# Fitting a minibinder to a greasy, charged face of an LPS-assembly lipoprotein

The chemical problem at this site is that hydrophobic and charged groups sit side by side. The target offers a helix with aromatic, aliphatic and basic residues, next to a loop that runs into a glutamate-rich helix. A binder has to cover the nonpolar surface without burying polar groups that have no partner.

The target is the LPS-assembly lipoprotein from Rhodobacterales, possibly just one domain of it: MWWRRATEALVGWVKPNLRRATRWVAPALLLAACGFAPLYGPGGPGDTLHGQIEIAEPTTENEFEFVARVETRLGRAAAAPMRLDYTITTRSDGLAITADQETQRYNLIGEVRYQVTDTTTGNVLSTGQTNSFTSFSATGTTVATTTAERDARKRLMVILADQAVTHLLASAETFLP

The starting design is a helical minibinder of 64 residues: SYFMMQYVIYLAQMSDEELERFLDMREERMENASPEQMEEYMEFDEEYMEFYEEMKEVMAADNQ

Co-folded model of the target and the binder:
């Protein structure tokens, strides 16, 4: 209940500001769209699957970074003929703790399991998984370490998303008409 | 925080109907979450609540 109320309040405050900003940013977006059209139009990256897959909405920071990257590659779509669902898991392992405790690194390991379904029939069209890792230093202040961890999580989600998109594009012939 | 603002902006781009479906879906996912998924939701919600409390001050000032 509190989460829904907080979200409605935040979105209700942000939406009017977006509409005001949109009026002033519209010319710039049109110019940016013209600059990006060759990259995302016919013959560009993601053309085969562009706009064809609705990505499950993110509910966590890891999911947000993953989805943001997938949507950059494949476009954002609502009511698409296919839907991508995913489960993201991560863990961190300490890599080095010296006898004097001066230097510490962590390995951040991640996995995404995903499934593509036909939104009309519910049939599973494709499944897969990706995994990767990155590392970060814990030798700074608490703030520096927290920042390094967040950056590492973002980098990991981008890697996993790129892997997932690559797998989807490579297998598209098997589940597209 | 910067991330939480980006997240709210993402949500604000949804239509009212899309947002309602998202809120319902999120509640269902939390009800069916594994212990590991629930821990991730709780970590996210803690930061989201802190962000919301900070934003209440900003929103109140904006009404001035």
């Amino acid at each position: 209940m509190w989460w829904r109320r907080a979200t409605e309040a935040l979105v209700g405050w942000v939406k009017p500001n977006l509409r005001r900003a949109t009026r002033w940013v519209a010319p710039a977006l049109l110019l940016a769209a013209c600059g990006f059209a060759p990259l995302y139009g016919p013959g560009g990256p993601g053309d085969t699957l562009h706009g064809q897959i609705e990505i499950a909405e993110p509910t966590t920071e890891n999911e947000f970074e993953f989805v943001a990257r997938v949507e950059t590659r494949l476009g954002r779509a609502a009511a698409a003929p296919m839907r991508l669902d995913y489960t993201i898991t991560t863990r961190s392992d300490g890599l080095a703790i010296t006898a004097d405790q001066e230097t510490q690194r962590y390995n951040l390991i991640g996995e995404v399991r995903y499934q593509v379904t036909d939104t009309t029939t519910g049939n599973v069209l494709s499944t897969g998984q990706t995994n990767s890792f990155t590392s970060f230093s814990a030798t700074g202040t608490t703030v520096a370490t927290t920042t390094a961890e967040r950056d590492a999580r973002k980098r990991l989600m981008v890697i996993l998303a790129d892997q997932a998109v690559t797998h989807l594009l490579a297998s598209a012939e098997t589940f597209l008409p | 925080s910067y991330f939480m603002m980006q997240y709210v902006i993402y949500l604000a781009q949804m239509s009212d109907e899309e947002l309602e479906r998202f809120l319902d879906m999120r509640e269902e996912r939390m009800e069916n979450a594994s212990p590991e998924q629930m821990e991730e939701y709780m970590e996210f919600d803690e930061e989201y609540m802190e962000f919301y409390e900070e934003m209440k001050e900003v929103m109140a000032a904006d009404n001035q």

Nothing here is measured: the structures are predicted, and each outcome comes from comparing modelled interfaces. Every variant makes one change to the binder and is compared with the baseline, the best design up to that point.

## Binder helices 1 and 2 and the target's central loop

Serine in place of Phe22, in binder helix 2, leaves the ranking about where it was. The model cannot place the starting design on the target reliably, and the same goes for this variant. With no trustworthy contacts to compare, the tie says little about the value of the ring, and Phe22 stays.

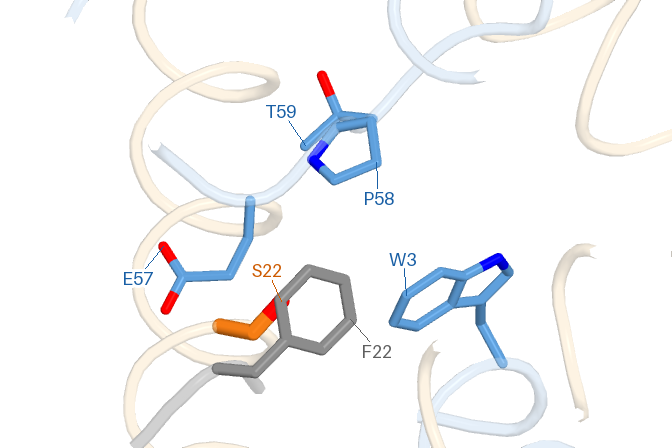
Serine in place of binder Phe22 near target Trp3, Glu57, Pro58 and Thr59, with the old side chain gray, the new one orange and target residues blue, as in all the close-ups. Throughout, dashed lines are the polar contacts of just the one model drawn; a bond that most other predictions lack is treated as absent in the text.

With tryptophan in place of Tyr7, in helix 1, the design ranks lower. The change trades a phenol for a bulkier ring system with no hydroxyl, but neither version docks convincingly, so contacts cannot explain the drop.

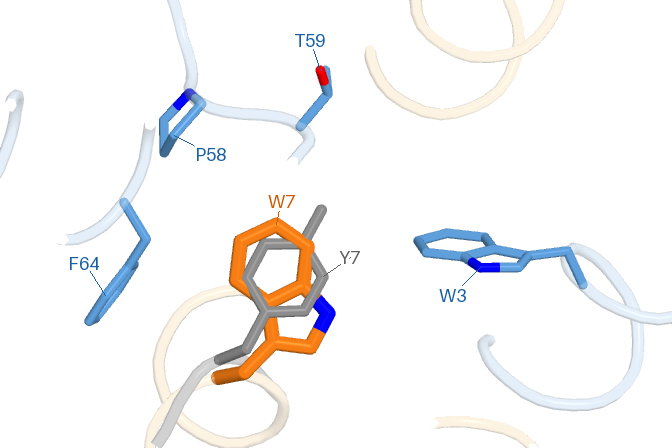
Tryptophan in place of binder Tyr7, with target Trp3, Pro58, Thr59 and Phe64.

Lysine in place of Arg29, in helix 2, comes out ahead in the prediction and becomes the baseline. The binder now has a credible position on the target. Lys29 itself only grazes target Thr59 and Glu63, and both side chains are positively charged, so its own contacts hardly account for the gain.

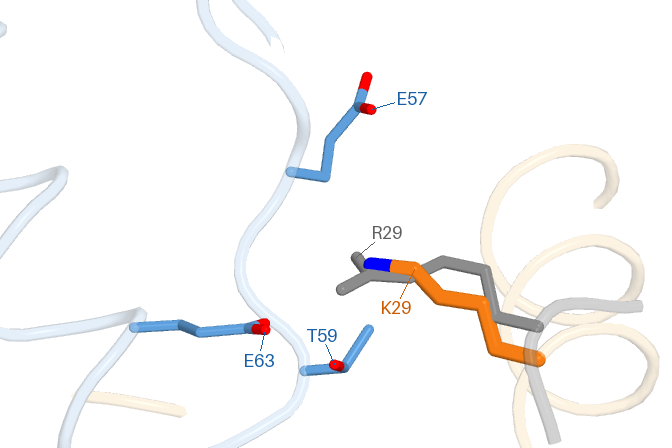
Lysine in place of binder Arg29, with target Glu57, Thr59 and Glu63.

Predicted affinity is much lower with phenylalanine in place of Tyr7. In the baseline, the tyrosine lies against target Trp3 and Phe64 and hydrogen bonds to the backbone of target Pro58. Phenylalanine lacks only the hydroxyl, yet the docking becomes uncertain again. The likely reason is that the hydroxyl fixes the ring to the loop, something tryptophan could not do with the same geometry either.

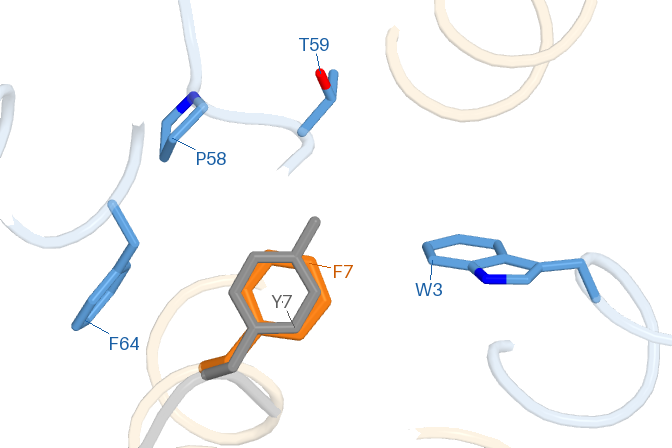
Phenylalanine in place of binder Tyr7, with target Trp3, Pro58, Thr59 and Phe64.

## Along the target's N-terminal helix

Tryptophan in place of Tyr48, in binder helix 3, ranks level with the baseline. The tyrosine rests on target Trp2, Trp3 and Leu10 and hydrogen bonds to target Thr7. Tryptophan gives up Trp2 but keeps the others, and both touches and hydrogen bonds to Thr7. Binder Leu23 also reaches target Glu8, while binder Lys29 bonds to target Thr59 and Glu63. Either aromatic with a polar group seems to serve here, and Tyr48 is retained.

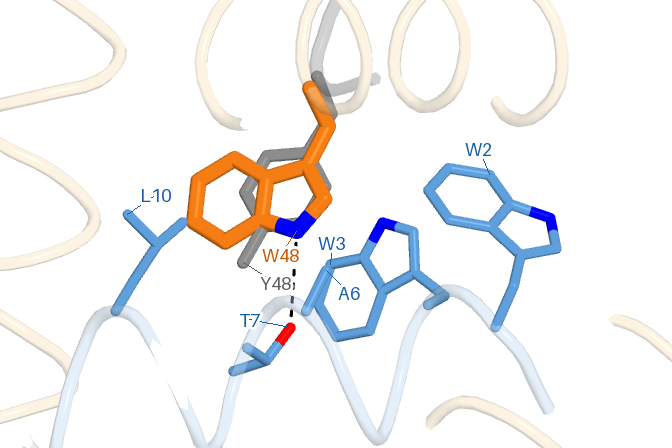
Tryptophan in place of binder Tyr48, with target Trp2, Trp3, Ala6, Thr7 and Leu10.

Serine in place of Asp24, in helix 2, makes no real difference to the prediction. The aspartate's salt bridge with target Arg4 dwindles to a faint contact, and binder Tyr10 gains a hydrogen bond to target Glu71. That bond may compensate, or the bridge may be worth little, as is common where water competes for the charges.

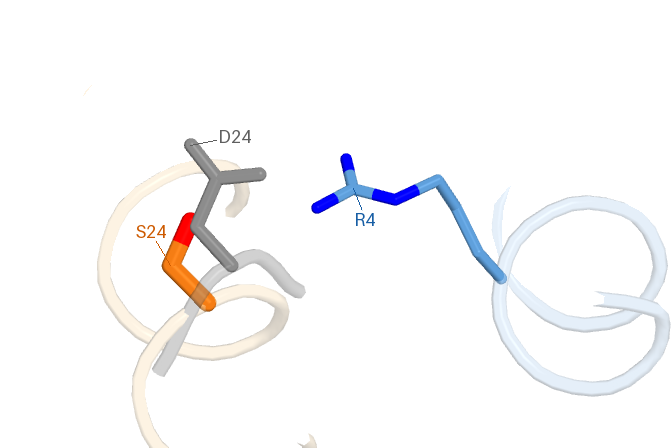
Serine in place of binder Asp24, with target Arg4.

Predicted affinity also holds steady with valine in place of Glu27, one turn further along. Glu27 pairs with the same target Arg4, whereas valine has no consistent partner. Meanwhile, binder Tyr7 settles against target Pro58 and binder Lys29 pairs with target Glu63. Since binder Asp24 is still available to the arginine, the two acids may be partly redundant.

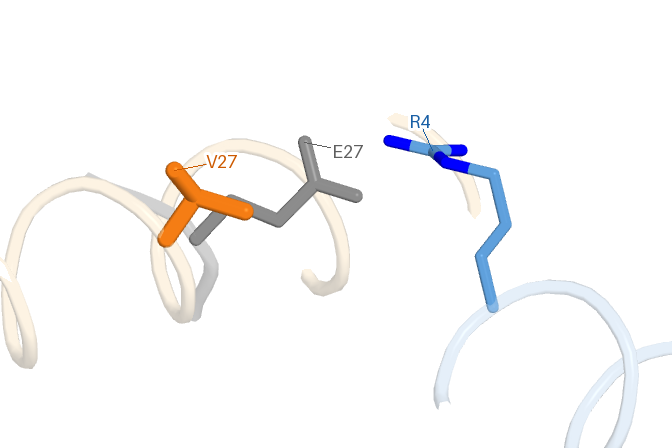
Valine in place of binder Glu27, with target Arg4.

Aspartate in place of Glu27 comes out neither ahead nor behind. The shorter acid still forms the salt bridge with target Arg4. Together with the valine result, this suggests that neither length nor charge matters much at position 27. None of these changes is carried forward.

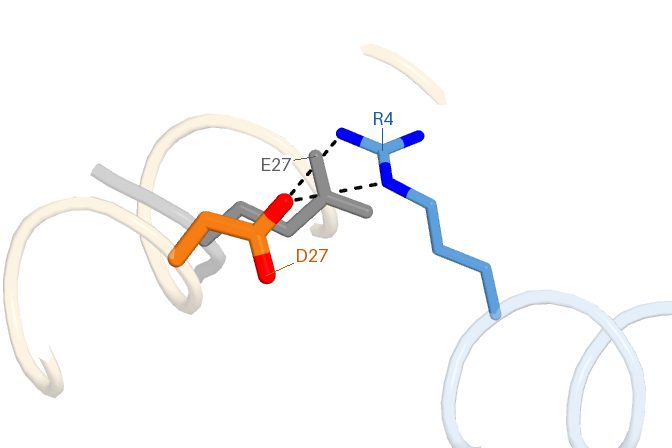
Aspartate in place of binder Glu27, with target Arg4.

## The contact face of binder helix 1

Threonine in place of Phe3 ranks far higher and joins Lys29 in the baseline. Both side chains touch target Glu61 and Phe64, so the differences show up elsewhere. Binder Tyr7 now contacts target Pro58, binder Arg26 hydrogen bonds to the backbone of target Thr59, and binder Lys29 forms a salt bridge with target Glu63. A small polar residue plausibly suits the acidic surroundings better than a phenyl ring, and may let the binder sit closer to the loop.

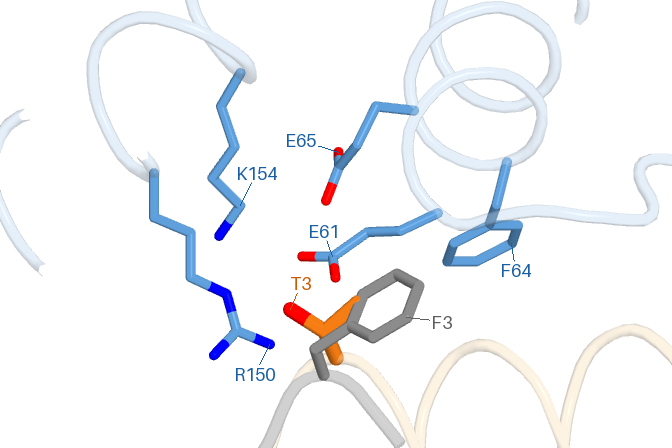
Threonine in place of binder Phe3, with target Glu61, Phe64, Glu65, Arg150 and Lys154.

Glutamine in place of Leu11 falls far behind in the prediction. Each makes only light contact with target Trp3, Thr7 and Val11. However, binder Phe22 and Leu23 both lose target Trp3 and binder Tyr7 loses target Pro58, although binder Phe44 picks up the tryptophan. My inference is that Leu11 supports the hydrophobic cluster around it, which a polar amide disturbs. A residue can matter greatly while making little direct contact.

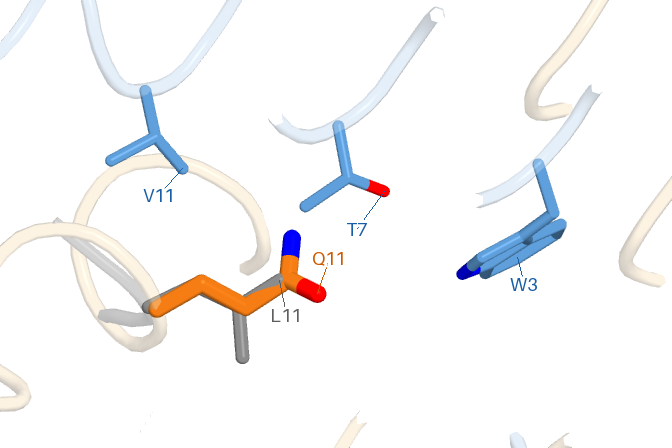
Glutamine in place of binder Leu11, with target Trp3, Thr7 and Val11.

On the Thr3 baseline, phenylalanine in place of Tyr7 ranks lower. The complex stays well defined this time, which shows what goes missing. The ring still meets target Trp3 and Phe64, but loses both its contact with target Pro58 and the backbone hydrogen bond. Binder Met14 also leaves target Glu57, and the bridge from binder Lys29 to target Glu63 breaks. This fits the idea that the hydroxyl holds the loop in register.

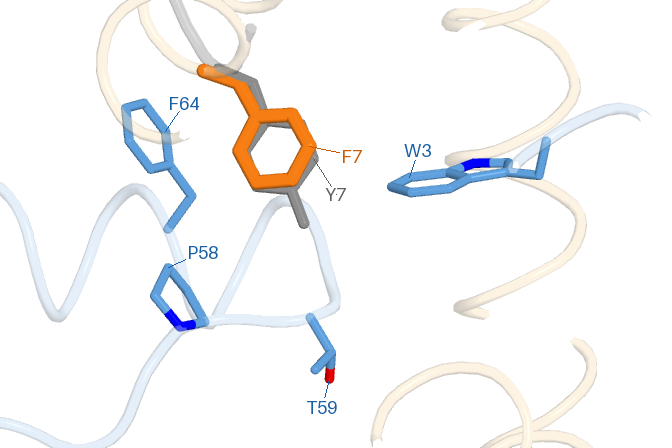
Phenylalanine in place of binder Tyr7 on the Thr3 baseline, with target Trp3, Pro58, Thr59 and Phe64.

## Binder helix 2 around target Trp3

Predicted affinity is lower with phenylalanine in place of Leu23. Leucine fits against target Trp3, Arg4 and Thr7, and the ring extends this to target Glu8. Binder Tyr10 and Met25 also gain contacts, with target Glu71 and Glu57 respectively. Against that, binder Leu19 loses target Val11, binder Asp24 loses its bridge to target Arg4, and binder Arg26 loses the backbone of target Thr59. The larger side chain probably pushes helix 2 out of position.

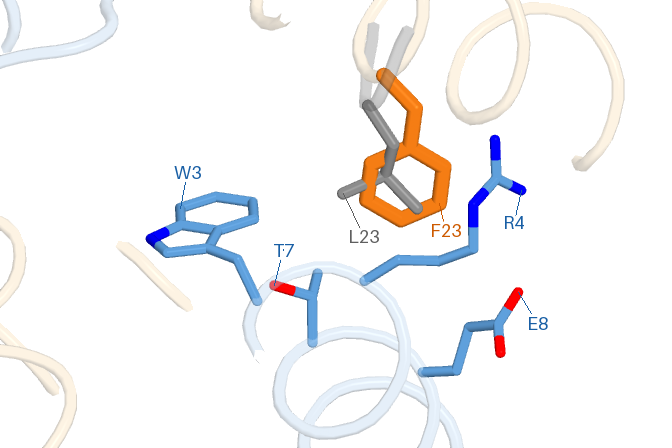
Phenylalanine in place of binder Leu23, with target Trp3, Arg4, Thr7 and Glu8.

Histidine in place of Phe22 ranks far lower. The phenyl ring spans target Trp3, Glu57 and Thr59, linking the N-terminal helix to the loop, and with histidine the model no longer settles on a placement. A smaller, more polar ring probably fills this junction poorly. Serine's earlier tie is compatible with that, since the starting design had no defined interface to lose.

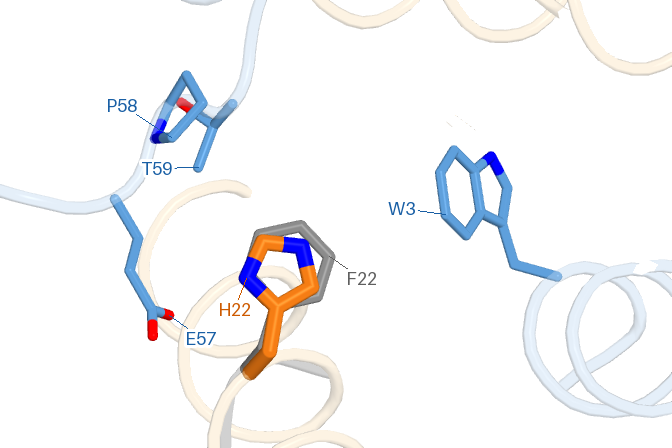
Histidine in place of binder Phe22, with target Trp3, Glu57, Pro58 and Thr59.

## Binder helix 3 beside target Thr60

With arginine in place of Glu40, the design comes out far behind in the prediction. The glutamate touches target Thr60 and hydrogen bonds to it, while the variant cannot be docked with any certainty. Arginine is longer and swaps a hydrogen-bond acceptor for a positively charged donor. Either difference could be responsible, and this variant does not separate them.

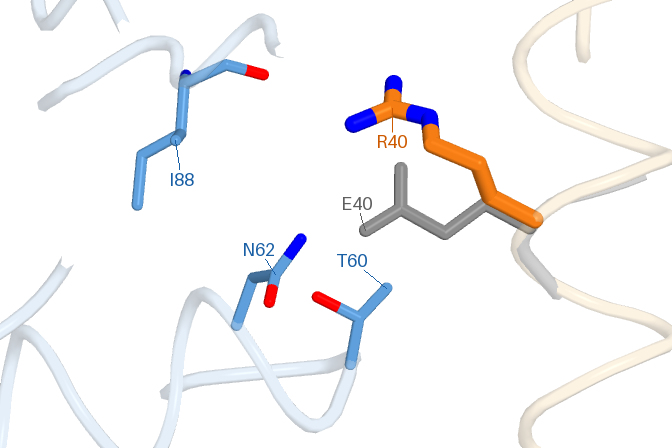
Arginine in place of binder Glu40, with the variant laid onto the baseline's pose and target Thr60, Asn62 and Ile88 drawn.

Histidine in place of Phe44 raises predicted affinity and is carried forward. Phenylalanine lies along target Thr59, Thr60 and Glu61. Histidine keeps Thr60 and Glu61 and adds a hydrogen bond to the Glu61 backbone, which a phenyl ring cannot offer.

Helix 1 adjusts too: binder Thr3, Met4 and Tyr7 gain target Glu65, Glu61 and Thr60 respectively, while binder Tyr10 and Gln13 release target Arg76 and binder Met14 releases target Glu57. The same swap fared badly at position 22, so the difference is probably that histidine here has a polar partner within reach.

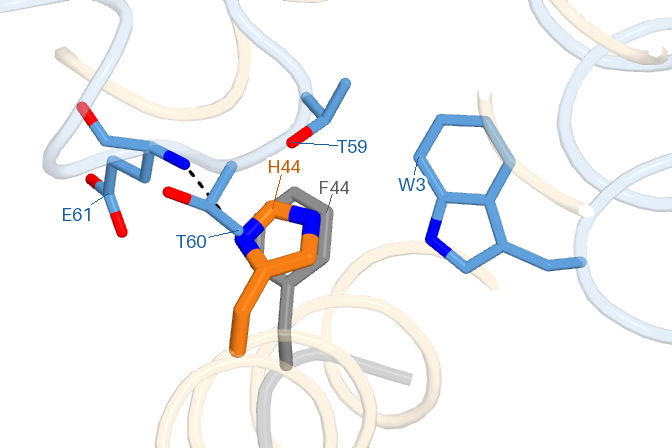
Histidine in place of binder Phe44, with target Trp3, Thr59, Thr60 and Glu61.

## The binder's N terminus and the interface center

Leucine in place of Ser1 ranks much lower. The serine, just ahead of helix 1, brushes target Glu61 and Arg150, and leucine keeps only the faint Arg150 contact. Binder Tyr7 also loses target Trp3 and Thr60. A greasy residue may be unwelcome among these charges, or serine may help cap the helix, but such light contacts do not settle the cause.

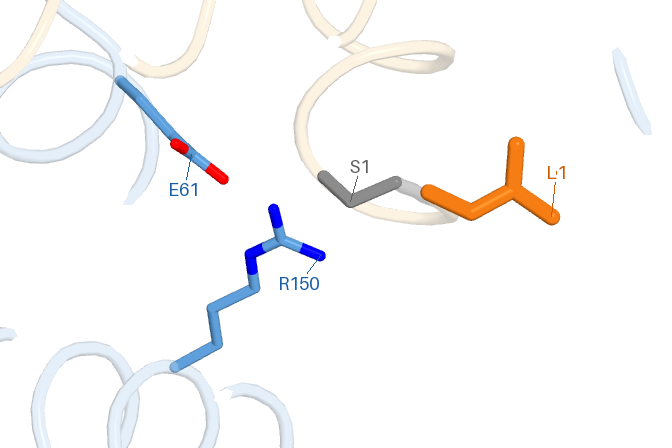
Leucine in place of binder Ser1, with target Glu61 and Arg150.

On the His44 baseline, predicted affinity drops sharply with phenylalanine in place of Tyr7. The ring retains target Trp3, Thr59, Thr60 and Phe64, but again loses target Pro58 and its backbone hydrogen bond. Binder Tyr41 also comes away from target Thr59. Keeping most of the ring's contacts evidently does not make up for the hydroxyl.

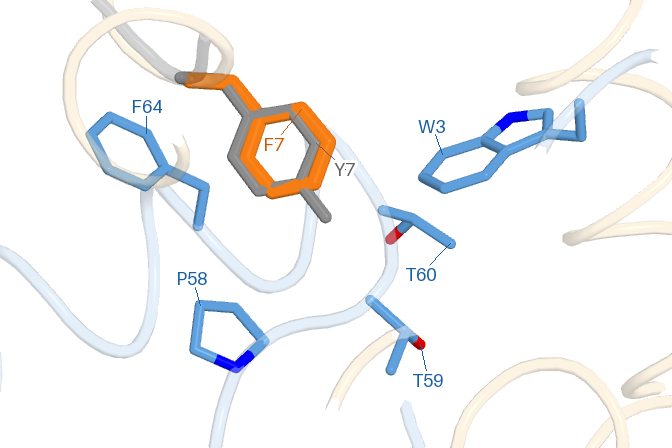
Phenylalanine in place of binder Tyr7 on the His44 baseline, with target Trp3, Pro58, Thr59, Thr60 and Phe64.

Phenylalanine in place of Leu23 ranks far lower on this baseline. Leucine still nestles against target Trp3, Arg4 and Thr7, whereas the variant has no dependable placement. Crowding remains a reasonable explanation, though there are no new contacts to check it against.

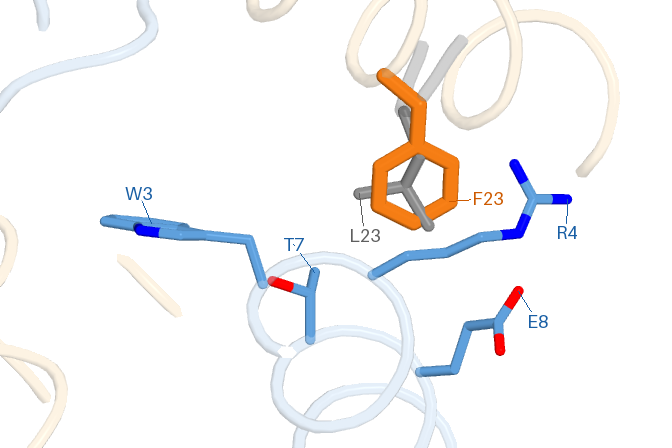
Phenylalanine in place of binder Leu23 on the His44 baseline, with target Trp3, Arg4, Thr7 and Glu8.

## What the target wants from a binder

The best design carries Thr3, Lys29 and His44. It ranks far higher than the start, and its interface is predicted with confidence.

Its sequence is: SYTMMQYVIYLAQMSDEELERFLDMREEKMENASPEQMEEYMEHDEEYMEFYEEMKEVMAADNQ

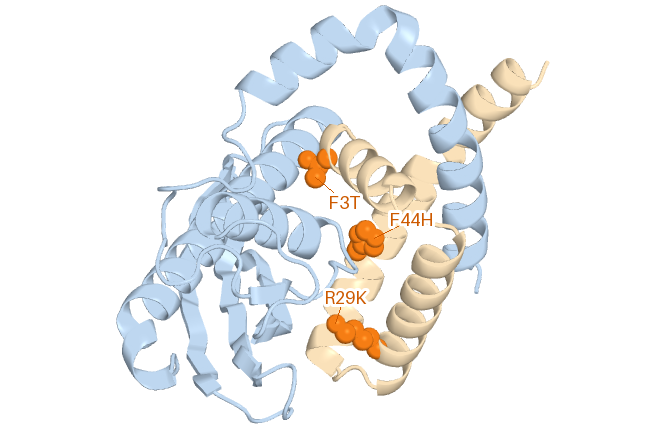
The whole final complex, with the target pale blue, the binder pale orange and the side chains that differ from the start as orange spheres.

The predictions favor a hydrophobic core around target Trp3. On the binder, that means tyrosine at 7, whose hydroxyl can reach the target Pro58 backbone, phenylalanine at 22, and leucines at 11 and 23. Position 48 accepts tyrosine or tryptophan. Binder Phe51, Tyr52, Met55 and Met59 extend the cover over target Leu10, though they are untested.

Along the target's loop and acidic helix, the predictions favor polar side chains: threonine at binder position 3, histidine at 44, serine at 1 and glutamate at 40. In the final model, Glu40 hydrogen bonds to the target strand at Thr90. Lysine is preferred to arginine at 29, although it makes no clear contact in that model. The acids at 24 and 27, which pair with target Arg4, each look dispensable when changed singly.

The changes to avoid, by these predictions, are removing the Tyr7 hydroxyl, making 11 or 22 polar, putting a bulky ring at 3 or 23, and placing leucine at 1 or arginine at 40.